The chemical problem here is a mixed surface: the site offers a binder greasy side chains to cover, but sets lysines among them, so a good partner must be oily in some places and polar or acidic in others. The target is a head decoration protein, one of a family that studs the outside of certain phage capsids. The binder is a nanobody, numbered here sequentially along its chain. Nothing described below has been made or assayed; every structure and every binding effect is a computed prediction.

Target sequence: MLKRTVMHKEKLNVQVKILKSDFANYIYKDKNTNKEYLLAGTLVKAKNGEDLRETGAFVTPIGTGTQAEAVLLHDVEFKYYNDNEQATVSLEGVAYLDKLIAVGKEHPTPITVTKAELPAGITYIYKDRK

Starting nanobody sequence: EVQLQASGGGLVQAGGSLRLSCAASGRTFSDLEMAWFRQAPGKEREFVTAIAWSPNITSYTDSVKGRFTISRDNAKNTVYLEMNSLKPEDTAVYYCATTSSDRIIPFDRPSEYDYWGQGTQVTVSS

Structure prediction before any mutation:
């Protein structure tokens, strides 16, 4: 993948909190550095039904068939000494569809995203061909 | 459950234009991803272009980009391929394909498509 971003256009981004234990099946481990990441493009929703437009909310991965609320904008490194990690998610914008597909395949257990799981506030292009 | 009818092929001189149509029938086809593949004699079937449920989500193989345009008419359940500036290397049988899957698929993999049309011959003479 030549481009590392999953968003073509960002319209509404918010800060959220990520607890590593909530994402146990989504952890990408870099085999060269042993660092652990949650990959950009991961689909998320508010943990406790909180409004993500307010700051400070925790997010979780979505369940099968559940519509996501946001897309993780950047890779998040899980650091050994932190209780949680801070991250930016996009609630509205234009995403690269092919990059969302590719991120799903890179999870430890590959994830196939359905159309119903896509966030309502995001539209899609297949890829930017400049 | 979905039947596809490809049409519009023919013989054309290099530099010419053709418009292919792929009409879909059946109960489960609206909002489906639609793709065109082509196969020249003795070669593997190759991806040409695709259009998703949203008409703004398109993909083209590099060799046709800027010359071919895919579009859809949901009222007619038909996908069109406008082919301009045709070259002899575009000579092939063109197949349209779709899937009933609710998954988001890689557009360029033939194995992701469940239903295939019979194909229409395009021949570009030099």
């Amino acid at each position: 993948m030549l481009k590392r971003t999953v968003m073509h256009k960002e319209k509404l981004n918010v800060q959220v909190k990520i607890l590593k234990s909530d994402f146990a099946n989504y952890i990408y481990k870099d085999k060269n550095t042993n660092k652990e990441y949650l990959l950009a493009g991961t689909l998320v929703k508010a943990k406790n039904g909180e409004d993500l437009r307010e700051t400070g909310a925790f997010v979780t991965p979505i369940g099968t068939g559940t519509q996501a609320e946001a897309v993780l904008l950047h890779d998040v490194e899980f650091k050994y000494y932190n209780d949680n990690e801070q991250a930016t998610v996009s609630l509205e914008g234009v995403a690269y569809l092919d990059k969302l597909i590719a991120v799903g395949k890179e999870h430890p257990t590959p994830i196939t995203v359905t159309k119903a799981e896509l966030p309502a506030g995001i539209t899609y292009i297949y890829k930017d061909r400049k | 459950e979905v039947q596809l009818q490809a049409s519009g092929g023919g013989l054309v001189q290099a530099g010419g234009s053709l418009r292919l149509s792929c009409a879909a029938s059946g109960r489960t086809f609206s909002d489906l991803e639609m793709a065109w593949f082509r196969q020249a004699p003795g070669k593997e079937r190759e991806f040409v272009t695709a259009i998703a449920w949203s008409p703004n989500i398109t993909s083209y193989t590099d060799s046709v980009k800027g010359r071919f345009t895919i579009s859809r008419d949901n009222a007619k359940n038909t996908v069109y391929l406008e082919m301009n500036s045709l070259k002899p290397e575009d000579t092939a049988v063109y197949y349209c394909a779709t899937t009933s899957s609710d998954r988001i698929i890689p557009f360029d993999r033939p194995s992701e498509y469940d239903y295939w049309g019979q194909g229409t011959q395009v021949t570009v003479s030099s």

On the target, L97, I101, V113, L118, Y124, I125 and Y126 supply the hydrophobic and aromatic surface, while K105, K115 and K127 supply positive charge. The starting nanobody meets this surface with CDR2, through W53, I57 and S59, and with CDR3, mainly through residues 102 to 107. Each round below changes the current lead, which at first is this starting design.

**Round 1: D31->E, I57->T, D102->N**

Following D31->E in CDR1, I57->T in CDR2 and D102->N in CDR3, binding to the target is predicted to be reduced. In the current lead, binder I57 lies against target Y124 and Y126, D102 sits against T114 and pairs backbone to backbone with K115, and D31 only grazes K115. The model finds no reliable pose for the triple mutant, so its new contacts are unknown. One plausible factor is that threonine offers the tyrosines less greasy surface than isoleucine, but the three mutations are not separated. The lead stays as it was.

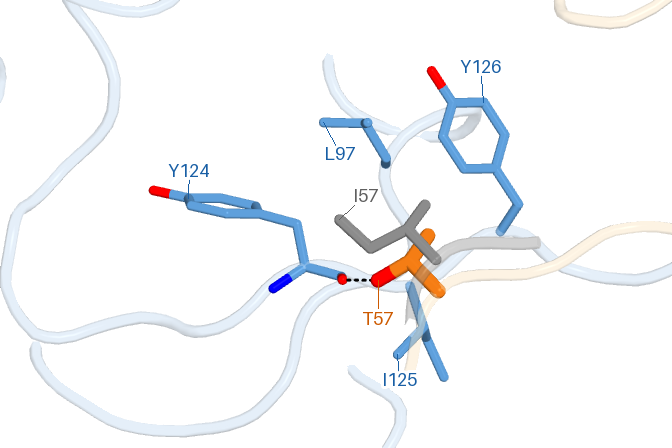
I57->T in the binder, with target residues L97, Y124, I125 and Y126; the old side chain is gray, the new one orange and the target blue. Each close-up shows one of several predicted models, with close polar atoms joined by dashes; a bond that most other predictions lack is treated as absent in the text.

**Round 2: D102->Y, F107->Q**

Quick pass on D102->Y and F107->Q, both in CDR3: the pair seems to hurt binding, by prediction. Before the change, D102 touches target T114 and shares a backbone-backbone hydrogen bond with K115, while F107 rests on Y126. Afterwards the predicted complex is too uncertain to read. Glutamine gives up an aromatic ring that faced a tyrosine, and tyrosine is far bulkier than aspartate; either could contribute, and this round cannot say which. The lead is unchanged.

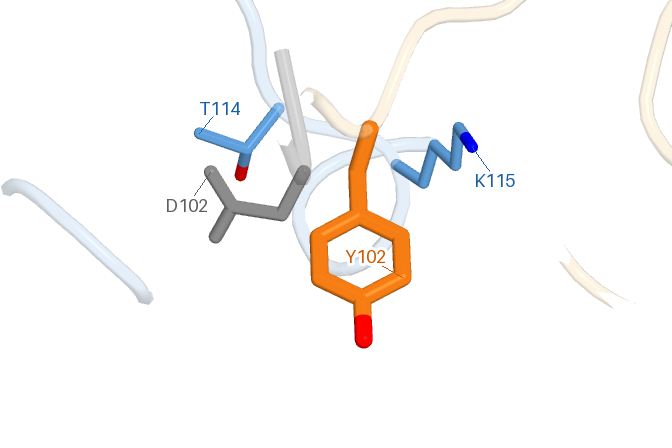
D102->Y, laid onto the earlier design's pose, beside target residues T114 and K115.

**Round 3: F107->W**

The thing to know about F107->W in CDR3 is that it is predicted to leave the interaction with the target essentially alone. Phenylalanine at 107 covers target Y126; tryptophan covers the same residue, and the binder's backbone at this position also gains a hydrogen bond to Y126. The likely reason for the small effect is that one large aromatic replaces another. With no clear gain, F107 is kept in the lead.

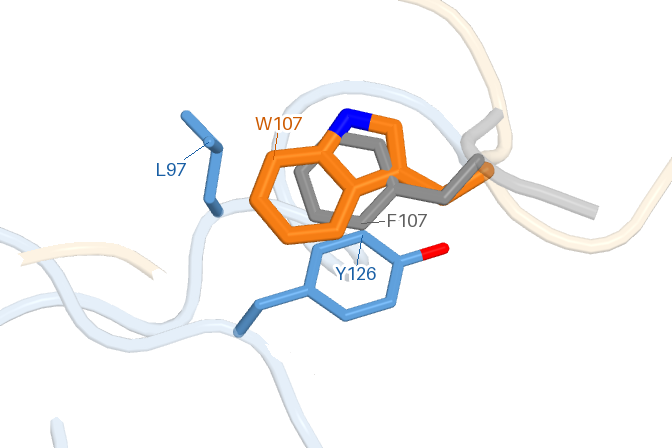
F107->W in the binder, near target residues L97 and Y126.

**Round 4: W53->N**

Following W53->N in CDR2, binding to the target is predicted to be reduced. W53 spreads over target L97, K115 and L118, bridging two leucines and a lysine. With asparagine there, the model no longer places the binder with confidence. Asparagine is small and polar, so it probably leaves the leucines poorly covered. This is a single mutation, so the loss belongs to position 53 alone. W53 stays.

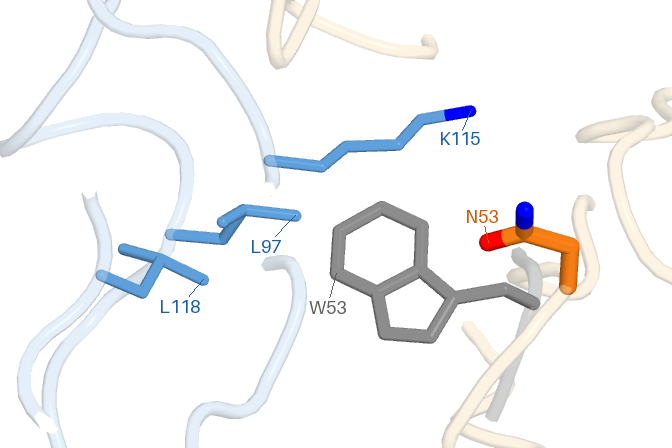
W53->N in the binder, with target residues L97, K115 and L118.

**Round 5: I104->M**

Quick pass on I104->M in CDR3: it seems to hurt binding, by prediction. I104 is the most buried-looking contact in the lead, touching target L97, I101, V113, T114, K115 and L118, with a backbone-backbone hydrogen bond to V113. The methionine variant yields no dependable pose. Methionine is also hydrophobic, so greasiness alone does not explain the result; its longer, unbranched side chain may suit this crowded spot less well. I104 remains in the lead.

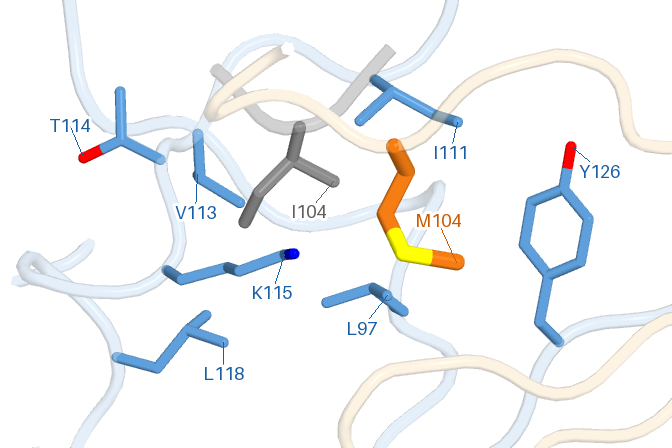
I104->M in the binder, with surrounding target residues including L97, V113, T114, K115 and L118.

**Round 6: T99->D, I104->V**

The thing to know about T99->D and I104->V, both in CDR3, is that together they are predicted to strengthen the interaction with the target. V104 keeps the hydrogen bond to target V113 and the contacts with L97, I101, V113, T114 and K115, giving up only L118. Residue 99 has no steady target contact before or after. The contacts therefore do not account for the gain, and it cannot be assigned to either mutation. They do show that a slightly smaller branched side chain is tolerated at 104. Both mutations are carried forward in a new lead.

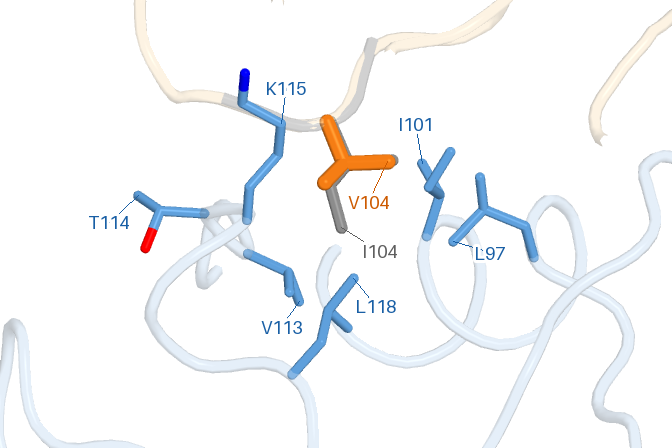
I104->V in the binder, with target residues L97, I101, V113, T114, K115 and L118.

**Round 7: D31->Y, T58->A, D108->S**

Following D31->Y in CDR1, T58->A in CDR2 and D108->S in CDR3, binding to the target is predicted to be greatly reduced. This is striking, because none of the three residues does much in the lead: D31 brushes target K115, while T58 and D108 brush Y126. The variant has no trustworthy pose. Two of the mutations remove a negative charge from a binder facing several lysines, which may matter, but the contacts are too slight to explain so large a drop. The lead from round 6 stands.

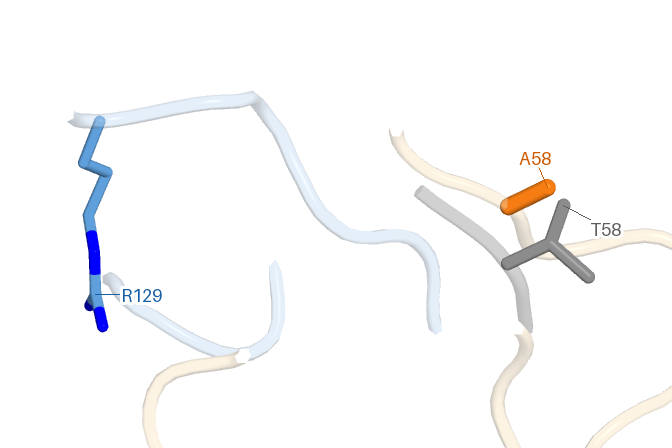
T58->A in the binder, with target residue R129.

**Round 8: R109->E**

Quick pass on R109->E in CDR3: it seems to help binding, by prediction. Neither side chain makes a steady contact with the target. In the starting design, though, R109 sits close to target K105, positive near positive. Swapping it for glutamate removes that likely repulsion and puts an opposite charge in the neighborhood, which is a reasonable inference for the gain even without a direct contact. E109 joins the lead.

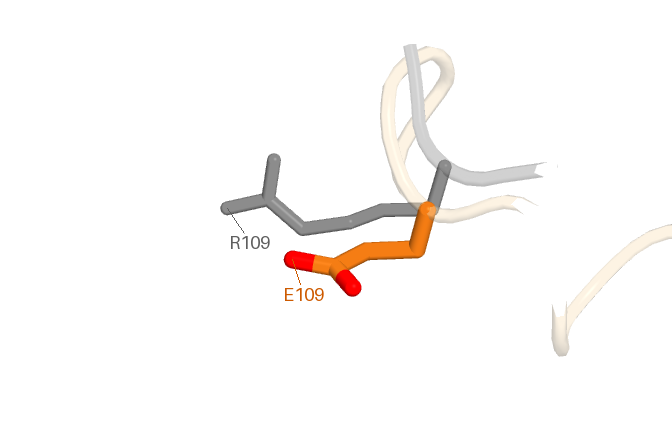
R109->E in the binder; no target residue lies close enough to be drawn.

**Round 9: I57->P, S59->R, D102->E**

The thing to know about I57->P and S59->R in CDR2, with D102->E in CDR3, is that the set is predicted to weaken the interaction with the target severely. In the lead, I57 covers target Y124, S59 sits on Y126, and D102 holds its place by T114 and K115. No usable pose emerges for the variant. Arginine at 59 would bring positive charge toward a region that includes K127, a possible cost, though the three effects cannot be untangled. None is kept.

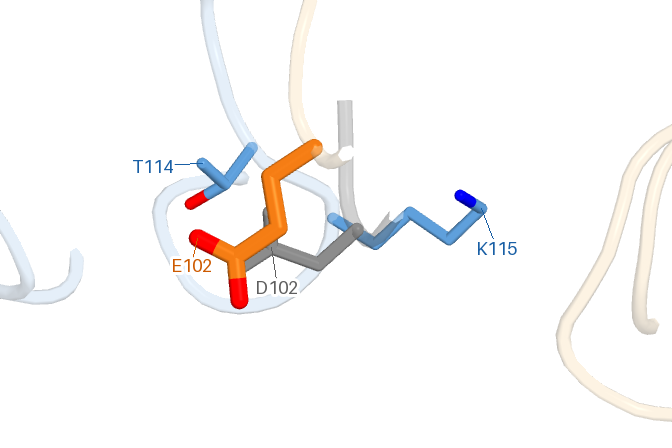
D102->E, laid onto the earlier design's pose, beside target residues T114 and K115.

**Round 10: P106->D**

Following P106->D in CDR3, binding to the target is predicted to be greatly reduced. P106 makes only light contact with target I101, K105 and Y126, yet its replacement leaves the model without a credible pose. Aspartate places a charge where the proline met isoleucine and tyrosine, and the nearby lysine evidently does not compensate. The mutation stands alone, so position 106 matters more than its thin contacts suggest. P106 stays.

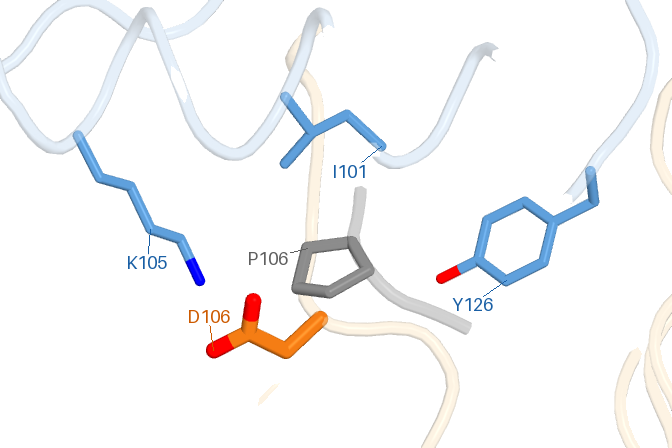
P106->D, laid onto the earlier design's pose, near target residues I101, K105 and Y126.

**Round 11: S59->T, S101->D, D102->E**

Quick pass on S59->T in CDR2 with S101->D and D102->E in CDR3: the trio seems to hurt binding badly, by prediction. The lead has S59 on target Y126, a hydrogen bond from the backbone of S101 to K115, and D102 against T114 with its own backbone pairing to K115. All of this becomes unreadable in the variant. Extra acid near K115 might look attractive on charge alone, so charge is evidently not the whole story, but no single mutation can be blamed. The lead is unchanged.

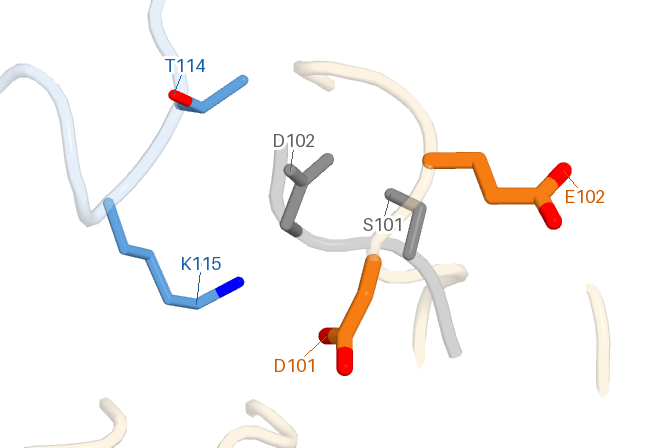
S101->D and D102->E, laid onto the earlier design's pose, beside target residues T114 and K115.

**Round 12: D31->A, I57->L, S59->E**

The thing to know about D31->A in CDR1 with I57->L and S59->E in CDR2 is that together they are predicted to strengthen the interaction with the target by a large margin. L57 reaches target L97, Y124, I125 and Y126, where I57 met only Y124. E59 keeps Y126, adds K127 and forms a salt bridge with that lysine. A31 still just grazes K115. Elsewhere, W53 gains Y124, D102 gains side-chain packing on K115, and F107 gains L97. Wider hydrophobic cover and a matched charge probably both help, though their shares are unknown. All three mutations enter the lead.

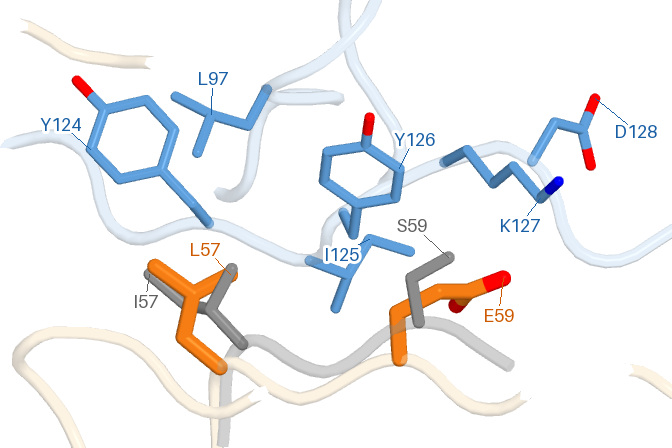
I57->L and S59->E in the binder, with target residues L97, Y124, I125, Y126, K127 and D128.

**Round 13: R103->N, I105->F, F107->E**

Following R103->N, I105->F and F107->E, all in CDR3, binding to the target is predicted to be greatly reduced. In the lead, R103 lies on target T112 and its backbone bonds to K115; I105 skims I101; F107 covers L97 and Y126, with a backbone hydrogen bond to Y126. The variant has no reliable pose. Glutamate at 107 would set a charge against a leucine and a tyrosine, a likely penalty, but the other two mutations may share the blame. The lead holds.

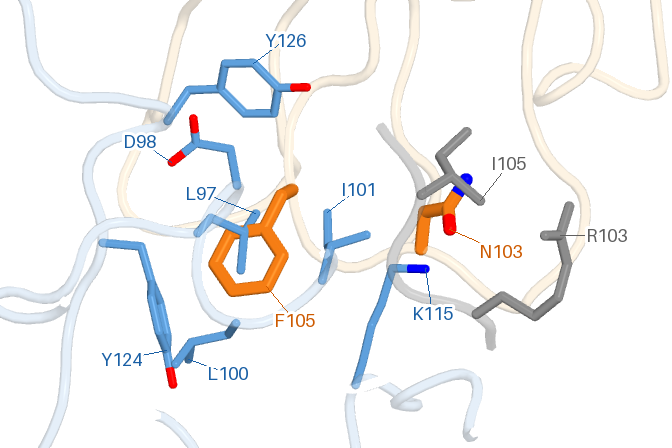
R103->N and I105->F, laid onto the earlier design's pose, with nearby target residues including L97, I101, K115 and Y126.

**Round 14: D102->Y**

Quick pass on D102->Y in CDR3, now on its own: it seems to hurt binding badly, by prediction. D102 touches target T114 and K115 and pairs backbone to backbone with K115; with tyrosine, no firm pose is found. Tyrosine is much larger and lacks aspartate's negative charge, and either difference could be at fault beside a lysine. Because nothing else changes, this loss does belong to position 102. D102 stays.

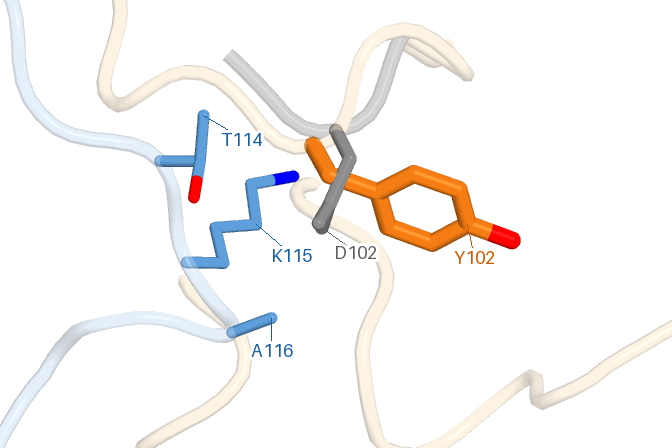
D102->Y in the binder, with target residues T114, K115 and A116.

**Round 15: E33->M**

The thing to know about E33->M in CDR1 is that it is predicted to leave the interaction with the target about as it was. That is surprising on paper: E33 forms a salt bridge with target K115, and M33 makes no steady contact. D102's packing on K115, R103's backbone hydrogen bond to K115 and V104's contact with L118 disappear too. The contacts do not explain why so little changes. E33 is retained.

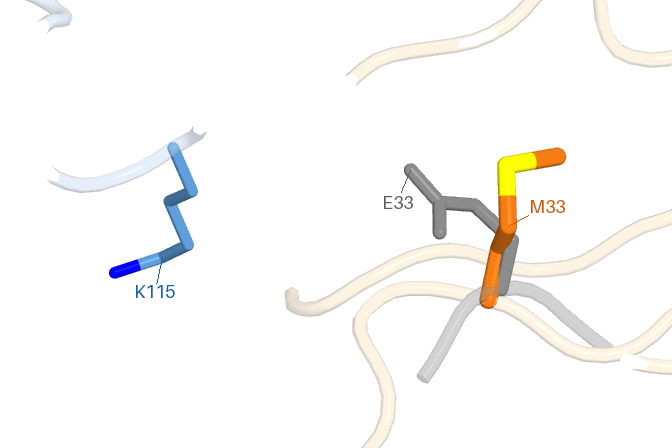
E33->M in the binder, near target residue K115.

**What this target wants from a binder**

The best design overall is the lead from round 12, predicted to bind far better than the start. It carries D31->A, I57->L, S59->E, T99->D, I104->V and R109->E.

Final nanobody sequence: EVQLQASGGGLVQAGGSLRLSCAASGRTFSALEMAWFRQAPGKEREFVTAIAWSPNLTEYTDSVKGRFTISRDNAKNTVYLEMNSLKPEDTAVYYCATDSSDRVIPFDEPSEYDYWGQGTQVTVSS

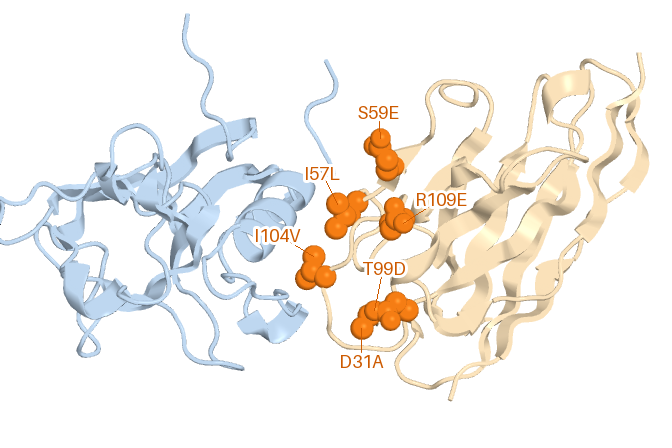
The whole final complex, target in pale blue and nanobody in pale orange, with the side chains that differ from the start as orange spheres.

The predictions favor a hydrophobic core flanked by well-placed acid. At 104, a compact branched side chain, isoleucine or valine, suits the pocket formed by L97, I101, V113 and their neighbors; methionine does not. W53 should stay large and aromatic rather than small and polar. Position 107 accepts phenylalanine or tryptophan over L97 and Y126, while the polar and acidic replacements appear only in losing combinations. P106 is best left uncharged.

At 57, leucine looks best against Y124 and its neighbors, and at 59 glutamate can pair with K127, though the two arrive together with D31->A. D102 is best left alone: tyrosine fails by itself, and asparagine and glutamate occur only in losing groups. Acid at 109, near K105, is favored over arginine, whereas the E33 salt bridge to K115 seems dispensable. The broad caution is to avoid positive charge near the lysines and polar or charged groups against the greasy patch, and not to assume that any added acid will help.